Engineer: The target is peptide deformylase from a Nitrospirota bacterium: MKTISAIDEKSDLLKIITFPDPLLTRKSERVENITQEIVDLSGKMIKAMIAAPGQGLAAVQVGALKRIIVMDDKSGGEDDEIEPVTMINPEIIDSEGVEINEEGCLSIPTIYADLPRPSSVRVSFTSLDGRHEQIELKGASARCLAHEVDHLDGSLFWDRLSKGRRLWLKMKFFKRFGLK

The starting design is a 70-residue minibinder: MSYEDFVDAVASQVDLDDNELIIRVLPILEDMFERRFEEPEEAPSEEEQEEVIEEARKELLKIKEEAEAR

A model of the two together, with the target as the first chain:
Amino acid sequence: MKTISAIDEKSDLLKIITFPDPLLTRKSERVENITQEIVDLSGKMIKAMIAAPGQGLAAVQVGALKRIIVMDDKSGGEDDEIEPVTMINPEIIDSEGVEINEEGCLSIPTIYADLPRPSSVRVSFTSLDGRHEQIELKGASARCLAHEVDHLDGSLFWDRLSKGRRLWLKMKFFKRFGLK
Amino acid sequence: MSYEDFVDAVASQVDLDDNELIIRVLPILEDMFERRFEEPEEAPSEEEQEEVIEEARKELLKIKEEAEAR
């Protein structure tokens, strides 16, 4: 089996966990204190996300059951420069609209599906420096945020599809990679 | 009907959450679809399609029950 997120184990990059690892179905725990360990984990997650490459990554995807995500915040100003952001204990506190677009997942390589997500979300979170923040994300960033928050609750994107659609995608995955 | 639609129809009434069962069922569903939807000169009628879907559901339930009995 080959995963797109697989990195040479001799490198400094975290290994990304793939389906069907049962860790991906577990709910992640809140971060109570932002320790150096949390800061270091965030930095390693950002490196893994960029190297993959991915638009976002949840800590559970690298084996840590903590409510931490990193993502490329494309909701920035006119420049739209890519800037990774870390969100600790993110919560979607409001959402509006619906858009149907394609999603993929570093933990389910080569599988993609269209699904509806809110067009915009308002997320509250704690930054690495301990400040409590709220921001509004739209479009692709809103989709990415919702996707990563699902990971923290033990949900993969195909869990939002009908039973049949999900079964078909799982069969497609197993036909391609097998169960080891 | 597409293979994807066939799988969706079968799965609407049979829960397959066990990954090993999914792997076992995969070639069975592909074979049934090929023989009943792709190989015939004429596409099956809606009634024939429902018969095949029900046959698939019964076969999958049998496999699921056998696995649970172990």

How does it sit?

Analyst: Every structure and every shift in binding here is computed, not measured. The binder's first two helices lie against a helical stretch of the target. From helix 1, Tyr3, Glu4 and Val7 meet target Trp168. From helix 2, Ile22, Leu26 and Leu29 gather around target Met171, while Asn19 rests against target Phe19 and Phe174. Binder Glu4 and Glu30 form salt bridges with target Arg165 and Lys175, respectively.

Engineer: Each step makes a swap in the incumbent, the best binder so far. Give me a call on I22W: keep, cut, or indifferent?

Analyst: Cut; predicted binding worsens sharply. Ile22 nestles among target Leu167, Lys170, Met171 and Phe174. With tryptophan, the binder has no reliable placement, probably because the double ring overfills that space.

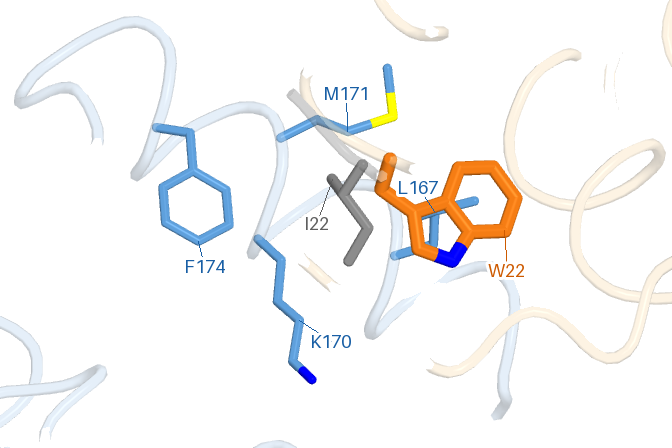
I22W laid onto the earlier pose, with the old side chain gray, the new one orange, and target Leu167, Lys170, Met171 and Phe174 blue. Here and below, any dashes link polar atoms that lie close in one sampled model; a bond that most other predictions lack is treated as absent in the text.

Engineer: Would S12N bind any differently from the incumbent?

Analyst: No, essentially no differently, by prediction. Ser12 in helix 1 has no stable partner on the target, and asparagine only grazes target Lys163. Serine stays.

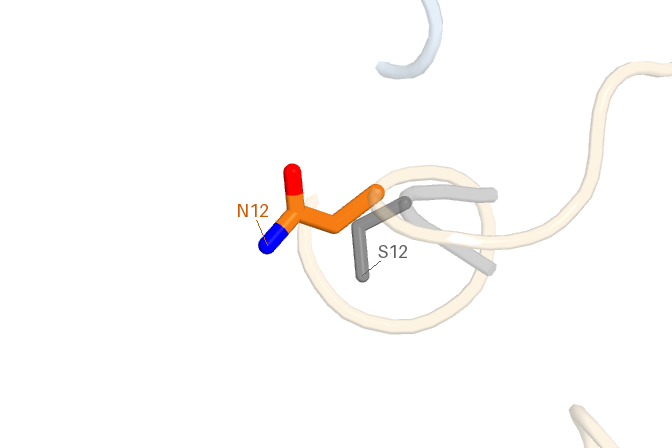
S12N, with no target residue close enough to draw.

Engineer: Does N19I enhance binding?

Analyst: No, it greatly reduces predicted binding. Asn19 fits against target Phe19 and Phe174, whereas isoleucine leaves the docking uncertain. Those rings might seem to invite a hydrophobic partner, but a side chain branched near the backbone may be the wrong shape.

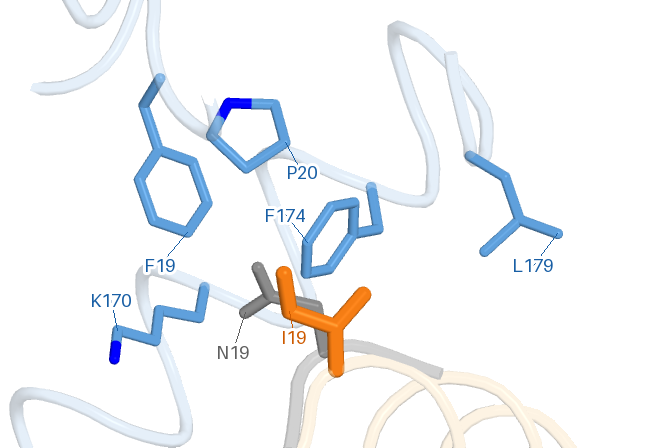
N19I beside target Phe19, Pro20, Lys170, Phe174 and Leu179.

Engineer: I23K: keep or toss?

Analyst: Either; modelled binding is about level, so Ile23 remains in helix 2. Lysine preserves its packing against target Phe174 and Leu179, presumably through its hydrocarbon stem. It also hydrogen-bonds to the backbone of target Lys180, and binder Asn19 gains a hydrogen bond to target Lys170, without evident benefit.

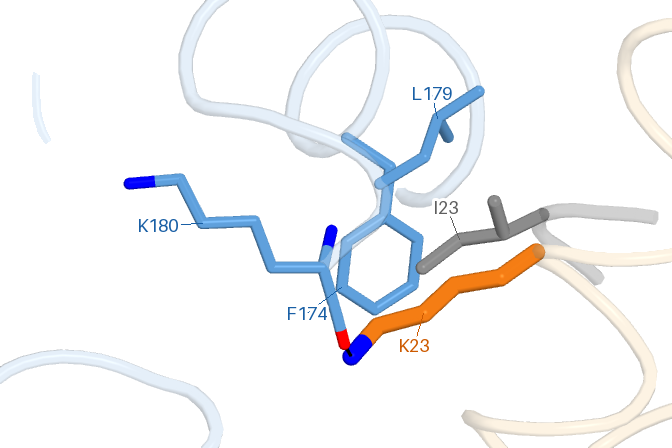
I23K with target Phe174, Leu179 and Lys180.

Engineer: Should L29Q go into affinity maturation?

Analyst: No; it is predicted to undermine binding badly. Leu29 in helix 2 leans on target Met171, and glutamine yields no convincing complex. A polar amide is probably poor company for that greasy methionine.

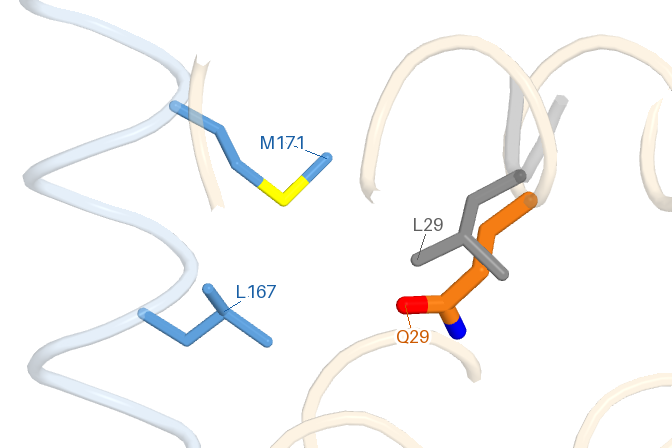
L29Q laid onto the earlier pose, near target Leu167 and Met171.

Engineer: Does L29Y give the target a stronger partner?

Analyst: No, a much weaker one is expected. Leucine's contact with target Met171 again gives way to an unsettled complex. Tyrosine is bulky and has a polar tip, so both swaps suggest a need for a compact, nonpolar side chain.

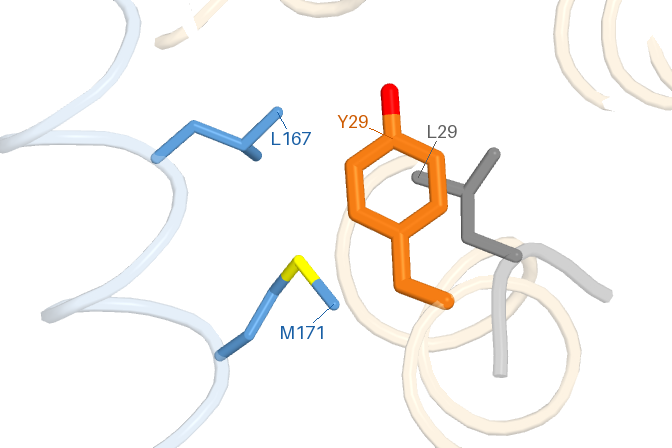
L29Y near target Leu167 and Met171.

Engineer: Your call on E20V: keep, cut, or indifferent?

Analyst: Indifferent; computed binding is flat. Glutamate and valine at this helix 2 position both just brush target Leu179, so the charge seems to matter little. Glu20 stays.

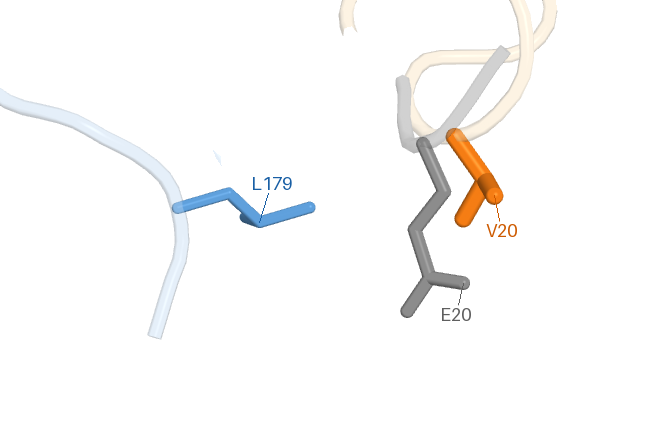
E20V beside target Leu179.

Engineer: Would N19F bind any differently?

Analyst: Yes, far more weakly in the prediction. A ring could in principle stack with target Phe19 and Phe174, where Asn19 sits, but no dependable arrangement emerges. There may be too little room.

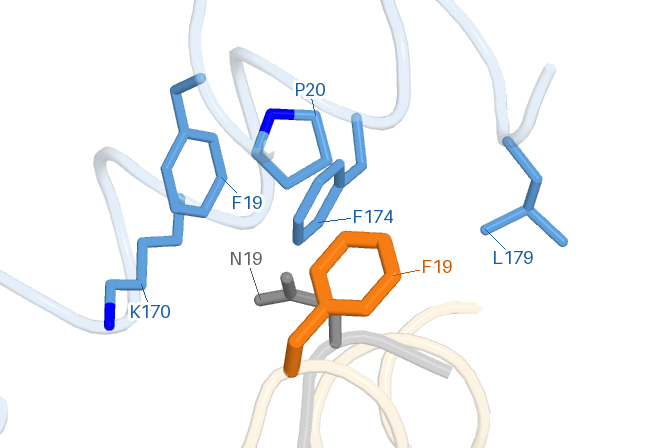
N19F with target Phe19, Lys170 and Phe174 among its neighbours.

Engineer: Does N19D enhance binding?

Analyst: No, predicted binding falls, though less steeply. Aspartate is about asparagine's size, retains the contacts with target Phe19 and Phe174, and adds a salt bridge to target Lys170. Stripping water from a charge beside those rings may cost more than the bridge repays.

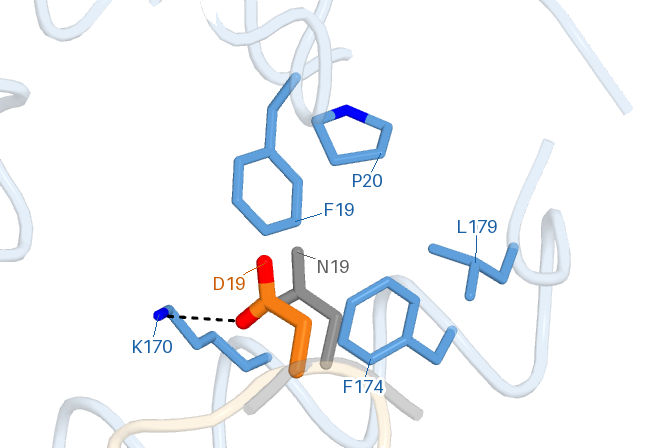
N19D near target Phe19, Lys170 and Phe174.

Engineer: D8L: keep or toss?

Analyst: Keep; predicted binding improves greatly, and this becomes the incumbent. Asp8 in helix 1 touches target Gly164, while leucine reaches Arg165 too. Glycine leaves the target's helix backbone exposed, and a nonpolar side chain may cover it better. Elsewhere, binder Asp15 meets target Lys163, and binder Asn19 and the Asp17 backbone hydrogen-bond to target Lys170, although binder Val7 loses target Leu167. Some of the gain may come from that resettling.

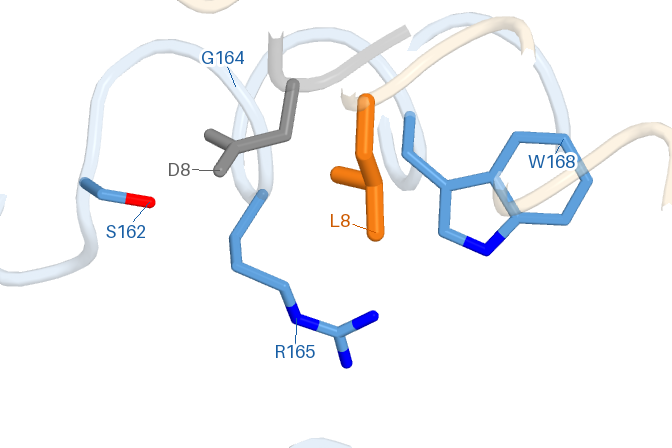
D8L with target Ser162, Gly164, Arg165 and Trp168.

Engineer: With Leu8 in place, should N19Y go into maturation?

Analyst: No; it is expected to damage binding severely. Asn19 now bonds to target Lys170 as well as touching Phe19 and Phe174, and tyrosine leaves no trustworthy pose. All the swaps here point toward a small, neutral, polar residue.

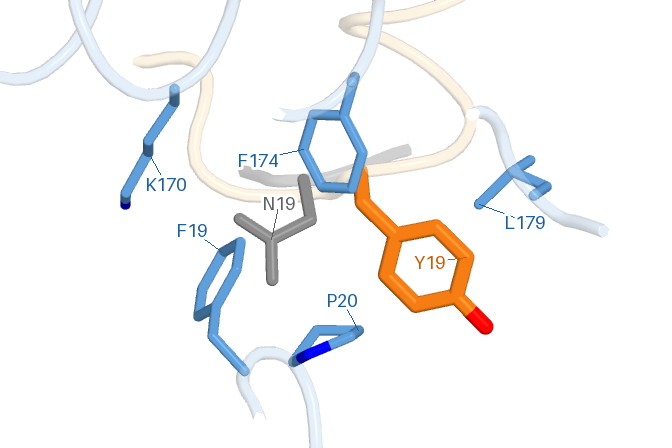
N19Y beside target Phe19, Lys170 and Phe174.

Engineer: Does S12N, on this incumbent, give the target a stronger partner?

Analyst: No, a computationally equivalent one. Neither serine nor asparagine holds a lasting contact with the target, and Ser12 is retained.

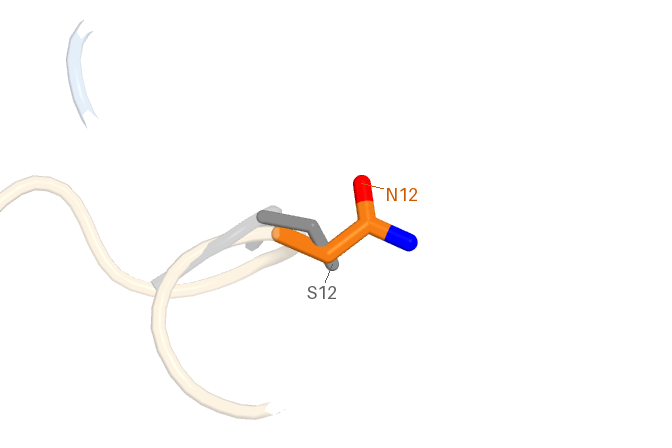
S12N in the Leu8 design, with no target residue within drawing range.

Engineer: Give me a call on E4I.

Analyst: Cut; modelled binding drops steeply. Isoleucine keeps this helix 1 position against target Trp168 but gives up the salt bridge to Arg165. Packing alone apparently cannot replace that charge pair.

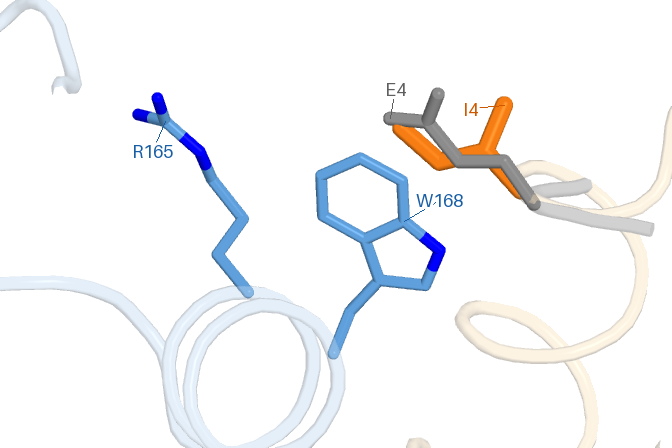
E4I with target Arg165 and Trp168.

Engineer: Would E65K bind any differently?

Analyst: No, the prediction is essentially unchanged, so Glu65 stays. Neither residue engages the target from helix 3. Binder Ile23 loses touch with target Leu179, at no apparent cost.

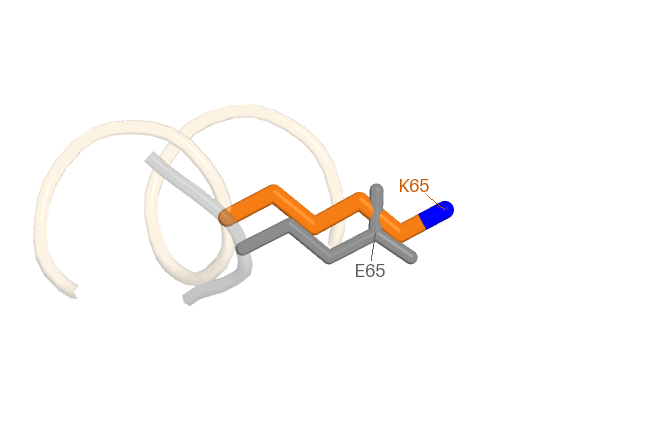
E65K, with no target residue near enough to show.

Engineer: Does E30S enhance binding?

Analyst: No, it reduces predicted binding. Glu30 in helix 2 pairs with target Lys175. Serine, short and uncharged, makes no consistent contact, so the missing salt bridge is the likely cause.

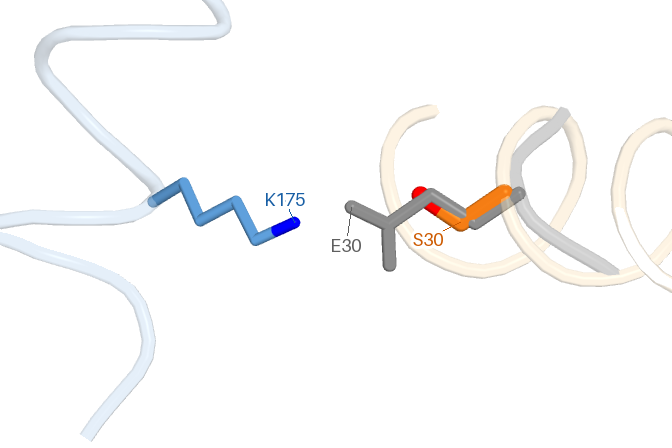
E30S with target Lys175.

Engineer: L26I: keep or toss?

Analyst: Keep; computed binding improves, making this the incumbent. Leu26 in helix 2 touches target Met171, Phe174 and Lys175, while isoleucine touches only Met171. The hydrogen bonds from binder Asn19 and the Asp17 backbone to target Lys170 also disappear. These contact changes do not explain the gain.

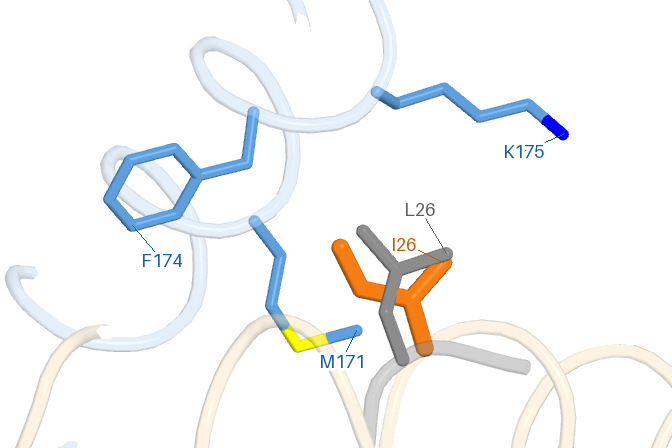
L26I with target Met171, Phe174 and Lys175.

Engineer: Which design comes out best overall?

Analyst: D8L/L26I, with a confidently modelled interface and far better predicted binding than the start: MSYEDFVLAVASQVDLDDNELIIRVIPILEDMFERRFEEPEEAPSEEEQEEVIEEARKELLKIKEEAEAR

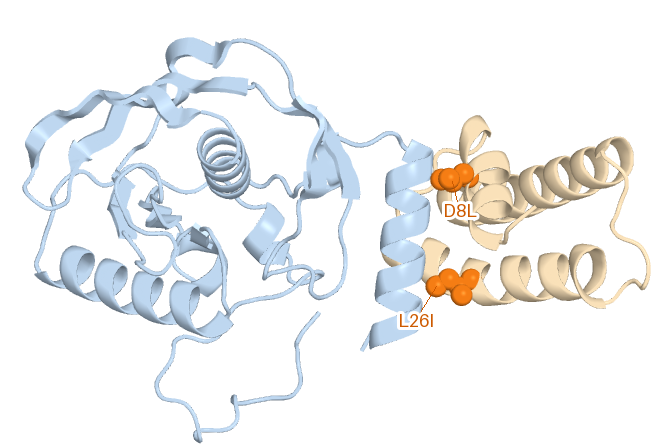
The final complex, target pale blue and binder pale orange, with the D8L/L26I side chains as orange spheres.

Engineer: What does this target want from a binder?

Analyst: The predictions favor a closely fitted hydrophobic centre bordered by acidic residues. Binder Val7, Ile22, Ile26 and Leu29 surround target Met171, Tyr3 lies against target Trp168, and leucine does better than aspartate at position 8, over target Gly164 and Arg165. At the border, binder Glu4 pairs with target Arg165 and Glu30 with target Lys175. In the final design, binder Asp17 also bridges to target Arg166 and Lys170, though no swap tests it. Binder position 19 does best as a small, neutral asparagine.

They disfavor a large ring at binder position 22, glutamine or tyrosine at 29, hydrophobic bulk or negative charge at 19, and losing the glutamate at 4 or 30. Positions 12, 20, 23 and 65 tolerate the swaps tried, with no predicted gain.